The target was a glutaredoxin family protein from Bradyrhizobium.

Target sequence: MYASTSSRSGYRPHVGEIVVYGSRWCGITMMVRRHLDRAGVPYRFVDWDTYPQVRDQLEWLAGGRIGSPTVTVGGQVLVQPSLRELDWALTRAGYR

Starting antibody Fv, numbered sequentially along each chain: VH: QVQLVQSGAEVKKPGASVKVSCKASGYTFLNHLMHWVRQAPGQGLEWMGRINPLFNIIKYAPRLQDRVTMTRDTSTSTVYMELSSLRSEDTAVYYCARASAGDGYAPDVWGQGTTVTVSS VL: DVVMTQSPLSLPVTLGQPASISCKSSQSLLDSKGNNSLNWFQQRPGQSPRRLIYKASNRASGVPDRFSGSGSGTDFTLKISRVEAEDVGVYYCMQGTPKGSTFGQGTRLEIK

Backbone model:
Amino acid sequence: MYASTSSRSGYRPHVGEIVVYGSRWCGITMMVRRHLDRAGVPYRFVDWDTYPQVRDQLEWLAGGRIGSPTVTVGGQVLVQPSLRELDWALTRAGYR
Amino acid sequence: QVQLVQSGAEVKKPGASVKVSCKASGYTFLNHLMHWVRQAPGQGLEWMGRINPLFNIIKYAPRLQDRVTMTRDTSTSTVYMELSSLRSEDTAVYYCARASAGDGYAPDVWGQGTTVTVSS
Amino acid sequence: DVVMTQSPLSLPVTLGQPASISCKSSQSLLDSKGNNSLNWFQQRPGQSPRRLIYKASNRASGVPDRFSGSGSGTDFTLKISRVEAEDVGVYYCMQGTPKGSTFGQGTRLEIK
């Protein structure tokens, strides 16, 4: 059901789960997942090719933008974030 | 057989809080948004906000965002709306209403309504 | 905030005659897929609201074909081709986008 998750001593639960949505074999998605793994940030991966309703809802929430990966964190929907954008969102949500 | 069943009527004093529940049945809870809408006596409909239970992402009406909290319990297919610092003008019928992407997220099934009366 | 303005606010109609309700939004309701995020609801006295029209022109299941919706962008219309006694109530337009939703003020339809 679920791709790799990194959890460590000192994990800080806060405003919500981090989820990476997208196609499993997308290079950008793999890069975002490696970044989170290296940072020790727990997250869940959802292969949205398996769940088209998820993709449709995210597209609507993002104002019509769609792209792998789309990351949800702290109530934000990040469509294809750069690693810098992702890190900033993690800081705002209290993960760093 | 889609059903939204709301908690019962409430009488509150100014300054208190109220929490209204909306239990969903007959459909896949995580596939639909839930709106909250209220209607003061003799007045029109006022959108309070919506929750996406799959992502736990919430949008509040700007007028109410400082006083309203929406939550959900996926194990019971229930959404909650809590309104704090109640005033007499919060006297209204409170509705939950579900929506789906196929319909442009237009509310399609409404709960029966919960009357909240705020009186000194 | 998207402001939704309905006209008229009060609509007395003779049985069997047509009725038309206007709804104007302060911003375009066209989304990136070409759909208008404009919905119409009917509220009969003492009842919860009922969906009539979604995406500007699509009739909801179980809604009689005398109800129709039209318009695009900022200007929308709900029409009832022949008003029946059961049509008494208040009609609301509603916009819904990812940024939130708003209702129009309502149009009270009465039989004169």

All structures and outcomes here were predicted by computer, and none was checked by experiment.

## Design 1: heavy F55->L

Heavy F55->L was predicted to diminish binding relative to the starting design, which remained the incumbent. The phenylalanine, in CDR-H2, had rested against a mostly hydrophobic patch formed by target Y21, V54, Q57, L58 and L61. With leucine, the antibody could not be placed reliably. The smaller side chain may have filled the patch less well in this setting.

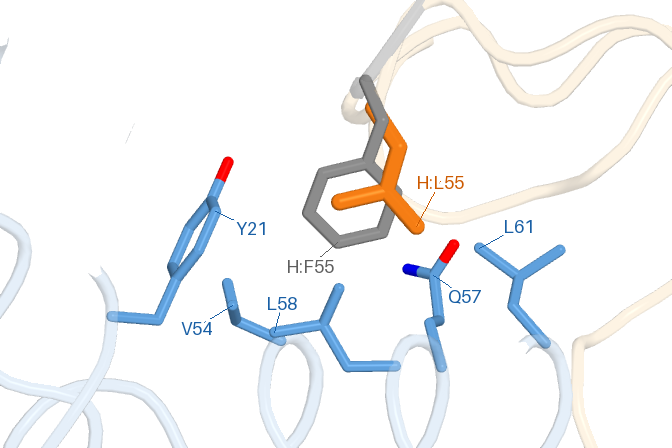
Heavy F55->L overlaid on the starting pose, with the old side chain in gray, the new one in orange, and target Y21, V54, Q57, L58 and L61 in blue. The close-ups each come from a single predicted structure, whose polar contacts are dashed; the text follows the consensus of the predictions, so the two can differ.

## Design 2: heavy R50->L/F55->Y

With heavy R50->L/F55->Y, the modelled interface deteriorated sharply. Both mutations lay in CDR-H2: one shortened a side chain that had leaned on target W60, and the other added a hydroxyl to the ring on the hydrophobic patch. No dependable binding geometry emerged, and either change could have been responsible.

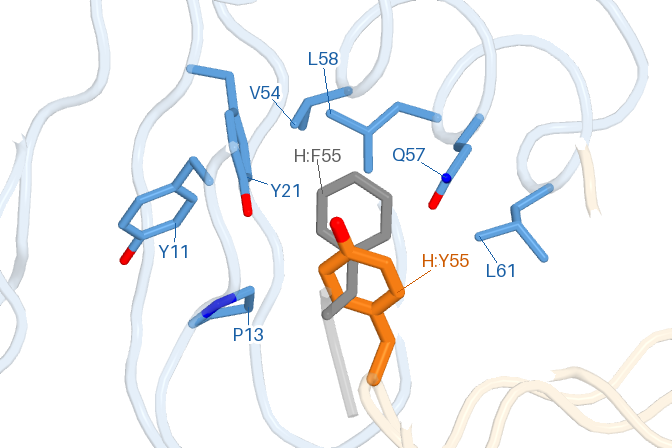
Heavy F55->Y with target residues including Y21, V54, Q57, L58 and L61.

## Design 3: heavy Y105->L

Heavy Y105->L, in CDR-H3, was computed to be strongly unfavorable. The tyrosine had lain against target W60, and without it the antibody's position became uncertain. Leucine is hydrophobic too, so the result suggested that a broad aromatic face mattered beside the target's indole ring.

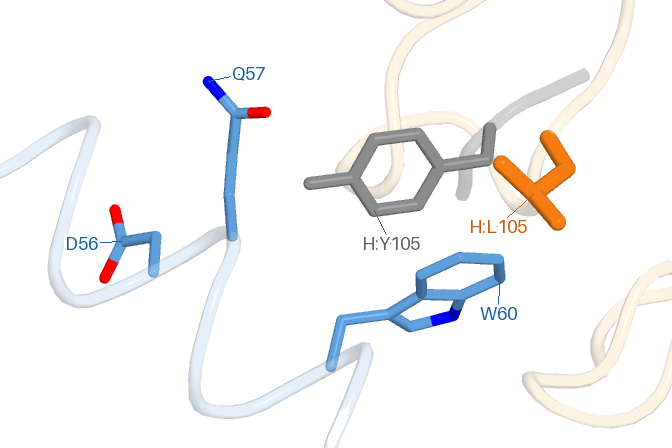
Heavy Y105->L overlaid on the incumbent's pose, beside target D56, Q57 and W60.

## Design 4: heavy N31->V/Y105->L

The pair heavy N31->V/Y105->L was predicted to diminish binding greatly. Heavy N31, in CDR-H1, had touched target Q53, but the complex was too uncertain to show what valine did there. Since heavy Y105->L had been very costly alone, the only safe lesson was that valine did not rescue it.

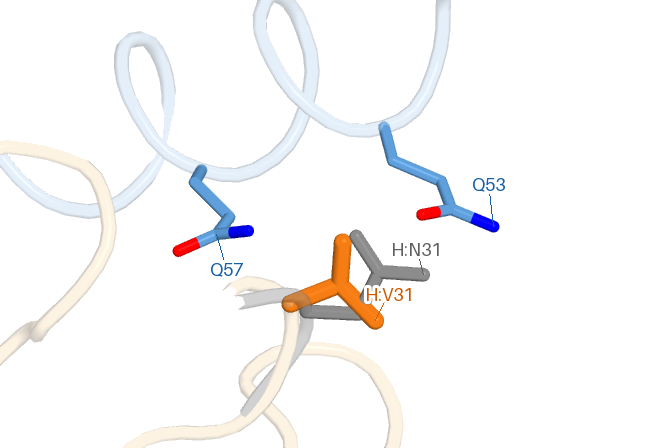
Heavy N31->V overlaid on the incumbent's pose, near target Q53 and Q57.

## Design 5: heavy F55->R/light K33->N

The modelled interface deteriorated severely under heavy F55->R/light K33->N, leaving no trustworthy pose. Arginine brought a charge to the position facing the hydrophobic patch, while asparagine removed the CDR-L1 charge that had formed a salt bridge with target E59. Both were plausible liabilities, though their effects could not be separated.

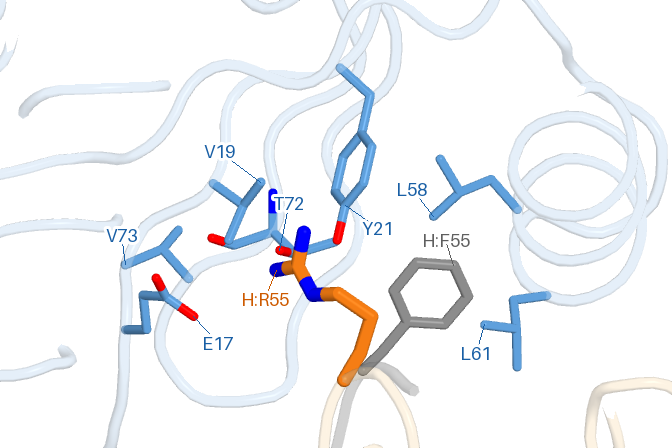
Heavy F55->R overlaid on the incumbent's pose, with target residues including Y21, L58, L61 and T72.

## Design 6: heavy L33->F

Heavy L33->F was predicted to boost binding, and this design became the incumbent. The CDR-H1 leucine had reached only target W60, whereas phenylalanine also met Q57 and L61. Residues three or four apart share a face of a helix, so the larger ring probably helped by covering more of that face. Nearby, heavy I57 gained contact with target L61, while heavy L54 lost touch with target V54.

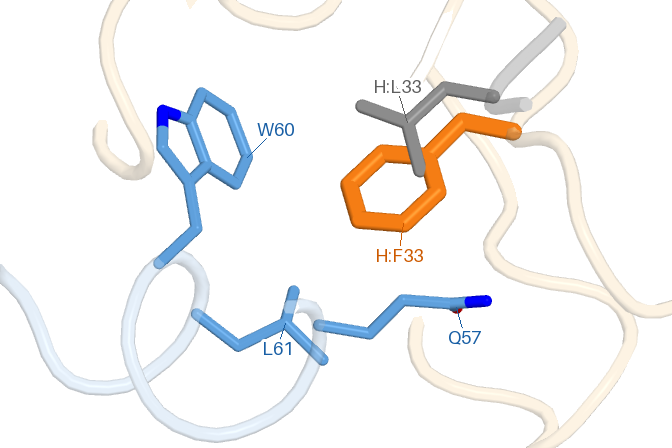
Heavy L33->F with target Q57, W60 and L61.

## Design 7: heavy F55->L/light T97->S

Heavy F55->L/light T97->S was computed to be favorable, and both mutations were carried into the new incumbent. The leucine kept the ring's contacts except for target L61, and light position 97, in CDR-L3, only grazed target W60 before and after. The antibody shifted, bringing heavy L54 against target Q53, V54 and Q57 and taking heavy I57 off target G75.

Those heavy L54 contacts may have offset the smaller side chain. Heavy F55->L had been unfavorable in design 1, so context mattered, but neither mutation could be credited alone.

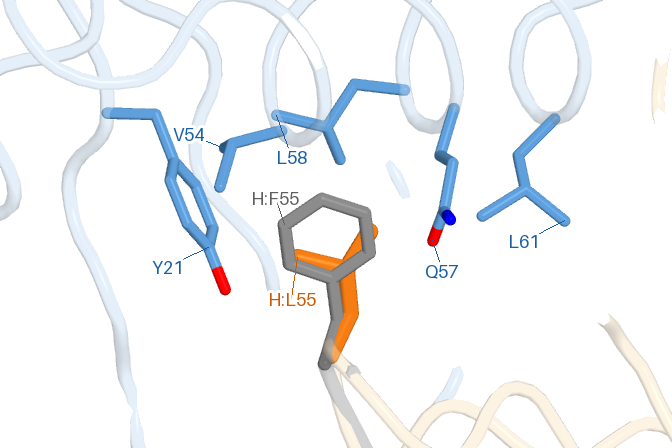
Heavy F55->L with target Y21, V54, Q57, L58 and L61, the earlier binder overlaid on the new pose.

## Design 8: heavy Y105->W

Heavy Y105->W left the modelled interface about as good as before, and the incumbent stayed. Tryptophan preserved the contact with target W60 and extended to Q57. The extra reach brought no clear gain, but its tolerance fitted a preference for aromatic side chains here.

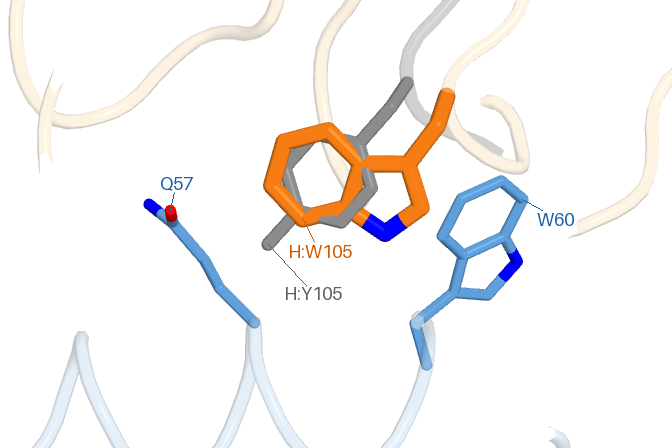
Heavy Y105->W beside target Q57 and W60.

## Design 9: heavy L54->D/L55->F

Together, heavy L54->D/L55->F were predicted to diminish binding. Phenylalanine recovered the contact with target L61, but aspartate made no lasting contact where leucine had covered target Q53, V54 and Q57. As the pose shifted, the backbone hydrogen bond to target Q57 passed from heavy L30 to heavy N31, and heavy Y105 also reached that glutamine. The lost leucine packing apparently outweighed the gains.

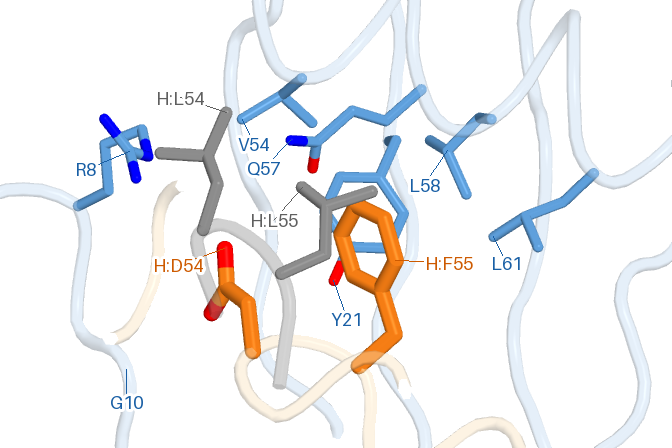
Heavy L54->D/L55->F with target residues including Y21, V54, Q57, L58 and L61.

## Design 10: heavy L54->D

On its own, heavy L54->D was computed to be highly unfavorable, with no well-defined pose. A short, charged side chain was probably a poor substitute for leucine against target V54 and the neighboring glutamines. The milder loss in design 9 suggested that phenylalanine at heavy 55 had cushioned the same mutation.

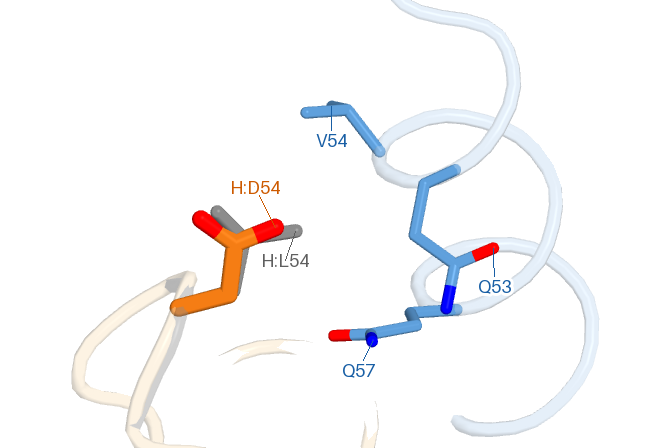
Heavy L54->D overlaid on the incumbent's pose, near target Q53, V54 and Q57.

## Design 11: heavy L55->Y

Heavy L55->Y made the modelled interface deteriorate sharply. Leucine had nestled against target Y21, V54, Q57 and L58, while the tyrosine variant could not be placed with confidence. Phenylalanine had fitted here in other designs, which pointed to the hydroxyl: it may have crowded the patch or been costly to bury.

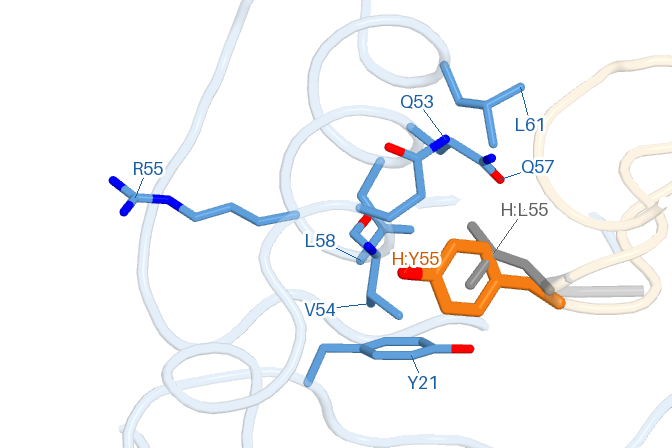
Heavy L55->Y overlaid on the incumbent's pose, with target residues including Y21, V54, Q57 and L58.

## Design 12: heavy S100->R/heavy Y105->W/light N35->D

Heavy S100->R/heavy Y105->W/light N35->D was predicted to diminish binding severely, and the binding geometry became unclear. Neither heavy S100 in CDR-H3 nor light N35 in CDR-L1 had consistently touched the target. Because the tryptophan had been tolerated alone, suspicion fell on the new charges, although the contacts did not explain the loss.

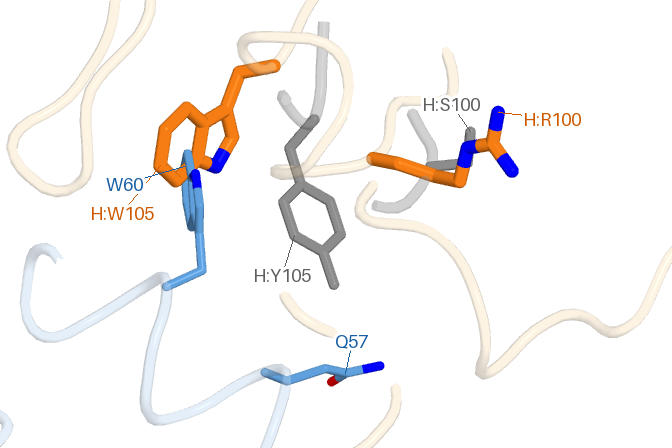
Heavy S100->R/Y105->W overlaid on the incumbent's pose, beside target Q57 and W60.

## Design 13: heavy F33->L/L55->H/Y105->K

The combination heavy F33->L/L55->H/Y105->K was computed to be very unfavorable. It removed two aromatic rings from around target W60 and put a polar histidine at the position facing the hydrophobic patch. No reliable pose remained, and any of the three mutations could have contributed.

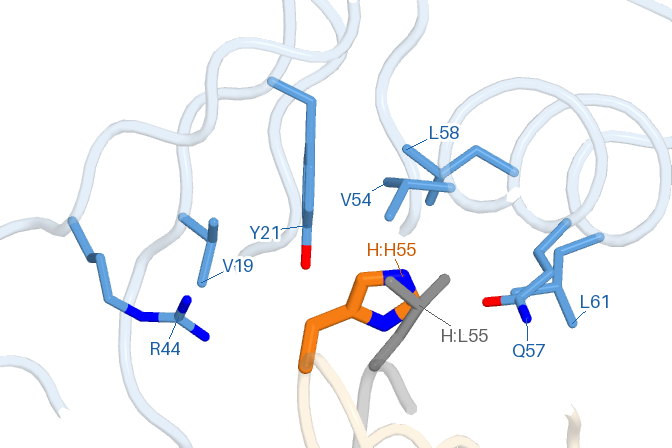
Heavy L55->H with target residues including Y21, V54, Q57, L58 and L61.

## Design 14: light S97->M

Light S97->M was computed to be roughly neutral and was not kept. Methionine, though longer and more hydrophobic than serine, still only brushed target W60. This side chain seemed poorly placed to add useful packing.

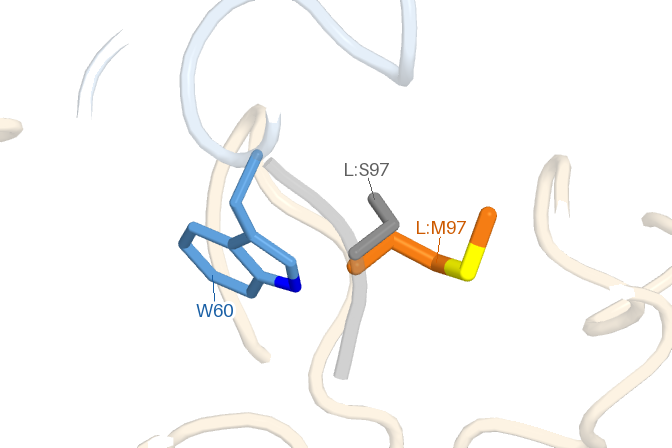
Light S97->M near target W60.

## Design 15: light P98->F

With light P98->F, the modelled interface deteriorated greatly. The CDR-L3 proline had sat against target W60 and L61; phenylalanine kept the tryptophan contact but traded the leucine for target G63. Losing a hydrophobic partner may have hurt, as may losing the restraint that proline places on a loop's backbone.

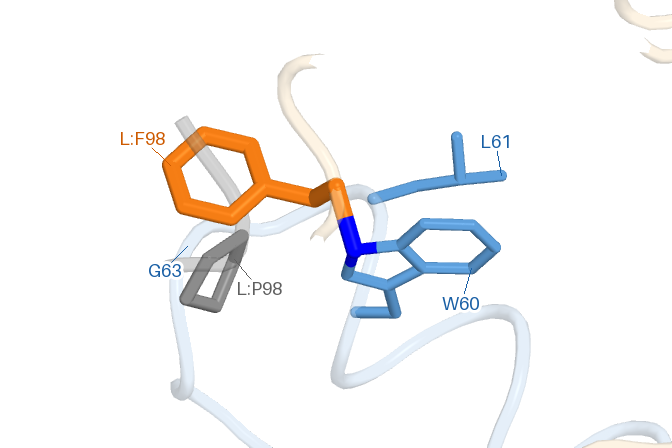
Light P98->F with target W60, L61 and G63.

## Design 16: heavy G104->R

Heavy G104->R was predicted to diminish binding steeply. This CDR-H3 glycine had only skimmed target W60, so lost contact hardly explained why the variant had no settled pose. There may have been no room for arginine, or the loop may have needed a backbone shape that favors glycine.

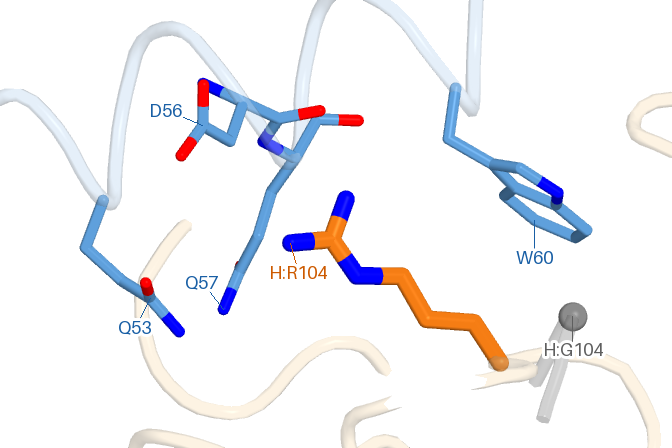
Heavy G104->R overlaid on the incumbent's pose, near target Q53, D56, Q57 and W60.

## Design 17: heavy F33->L/light K33->L

Heavy F33->L/light K33->L was computed to be strongly unfavorable, leaving the antibody's placement in doubt. The heavy mutation undid design 6 by removing the ring that spanned target Q57, W60 and L61. The light mutation removed the salt bridge partner of target E59, though its share of the loss was unknown.

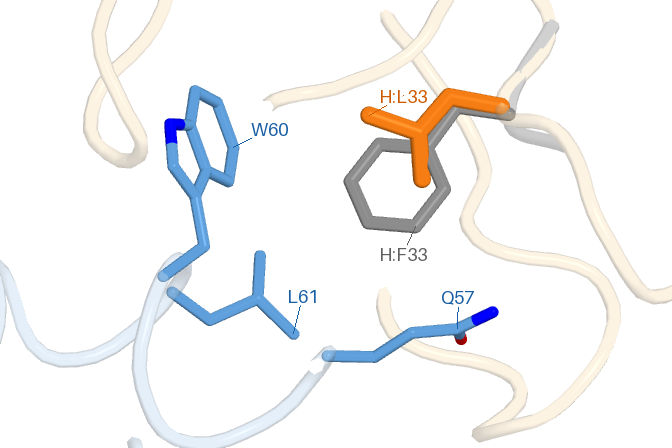
Heavy F33->L overlaid on the incumbent's pose, with target Q57, W60 and L61.

## Design 18: heavy N52->S/heavy Y105->W/light G96->N

With heavy N52->S/heavy Y105->W/light G96->N, the modelled interface improved, and all three mutations were kept. In CDR-H2, serine preserved the asparagine's hydrogen bond to target Q57. Tryptophan covered target Q57 and W60, and the new CDR-L3 asparagine pressed against target W60, which glycine had scarcely reached. Heavy I57 also picked up target T72 and G75.

Fuller enclosure of target W60 was a plausible reason for the gain. Since the tryptophan had been neutral alone, at least one of its companions seemed necessary.

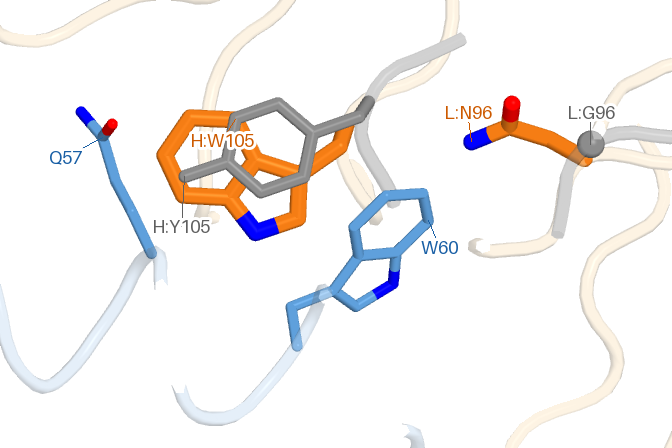
Heavy Y105->W/light G96->N with target Q57 and W60.

## The overall best

Design 18 ranked highest and was predicted to bind far better than the start. It carried heavy L33->F/N52->S/F55->L/Y105->W and light G96->N/T97->S.

Final sequence: VH: QVQLVQSGAEVKKPGASVKVSCKASGYTFLNHFMHWVRQAPGQGLEWMGRISPLLNIIKYAPRLQDRVTMTRDTSTSTVYMELSSLRSEDTAVYYCARASAGDGWAPDVWGQGTTVTVSS VL: DVVMTQSPLSLPVTLGQPASISCKSSQSLLDSKGNNSLNWFQQRPGQSPRRLIYKASNRASGVPDRFSGSGSGTDFTLKISRVEAEDVGVYYCMQNSPKGSTFGQGTRLEIK

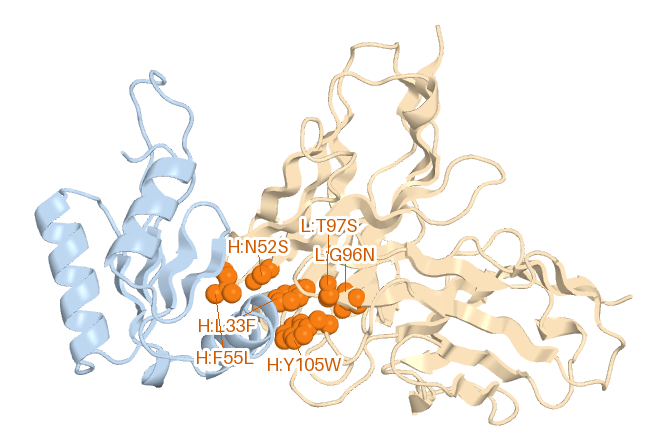
The whole final complex, with the target in pale blue, the binder in pale orange and side chains that differ from the start as orange spheres.

## What this target wanted from a binder

The predictions favored close packing around target W60 and Q57, on one face of a helix. Heavy F33, R50 and W105 and light N96 and P98 surrounded the target tryptophan, while heavy S52 and the heavy L30 backbone hydrogen bonded to the glutamine. Aromatic rings outperformed leucine at two positions: phenylalanine at heavy 33, and tyrosine or tryptophan at heavy 105.

Around target Y21, V54 and L58, the predictions favored nonpolar side chains, with leucine at heavy 54 and, depending on context, leucine or phenylalanine at heavy 55. Heavy I57 extended this packing to target L61, T72 and G75. Light K33 supplied a positive charge for target E59 and, like heavy R50, looked worth keeping, although neither was mutated alone.

The predictions argued against aspartate at heavy 54, tyrosine at heavy 55 and, less directly, histidine or arginine there. They also disfavored bulky replacements for heavy G104 and light P98, where a compact residue appeared to suit the loop best.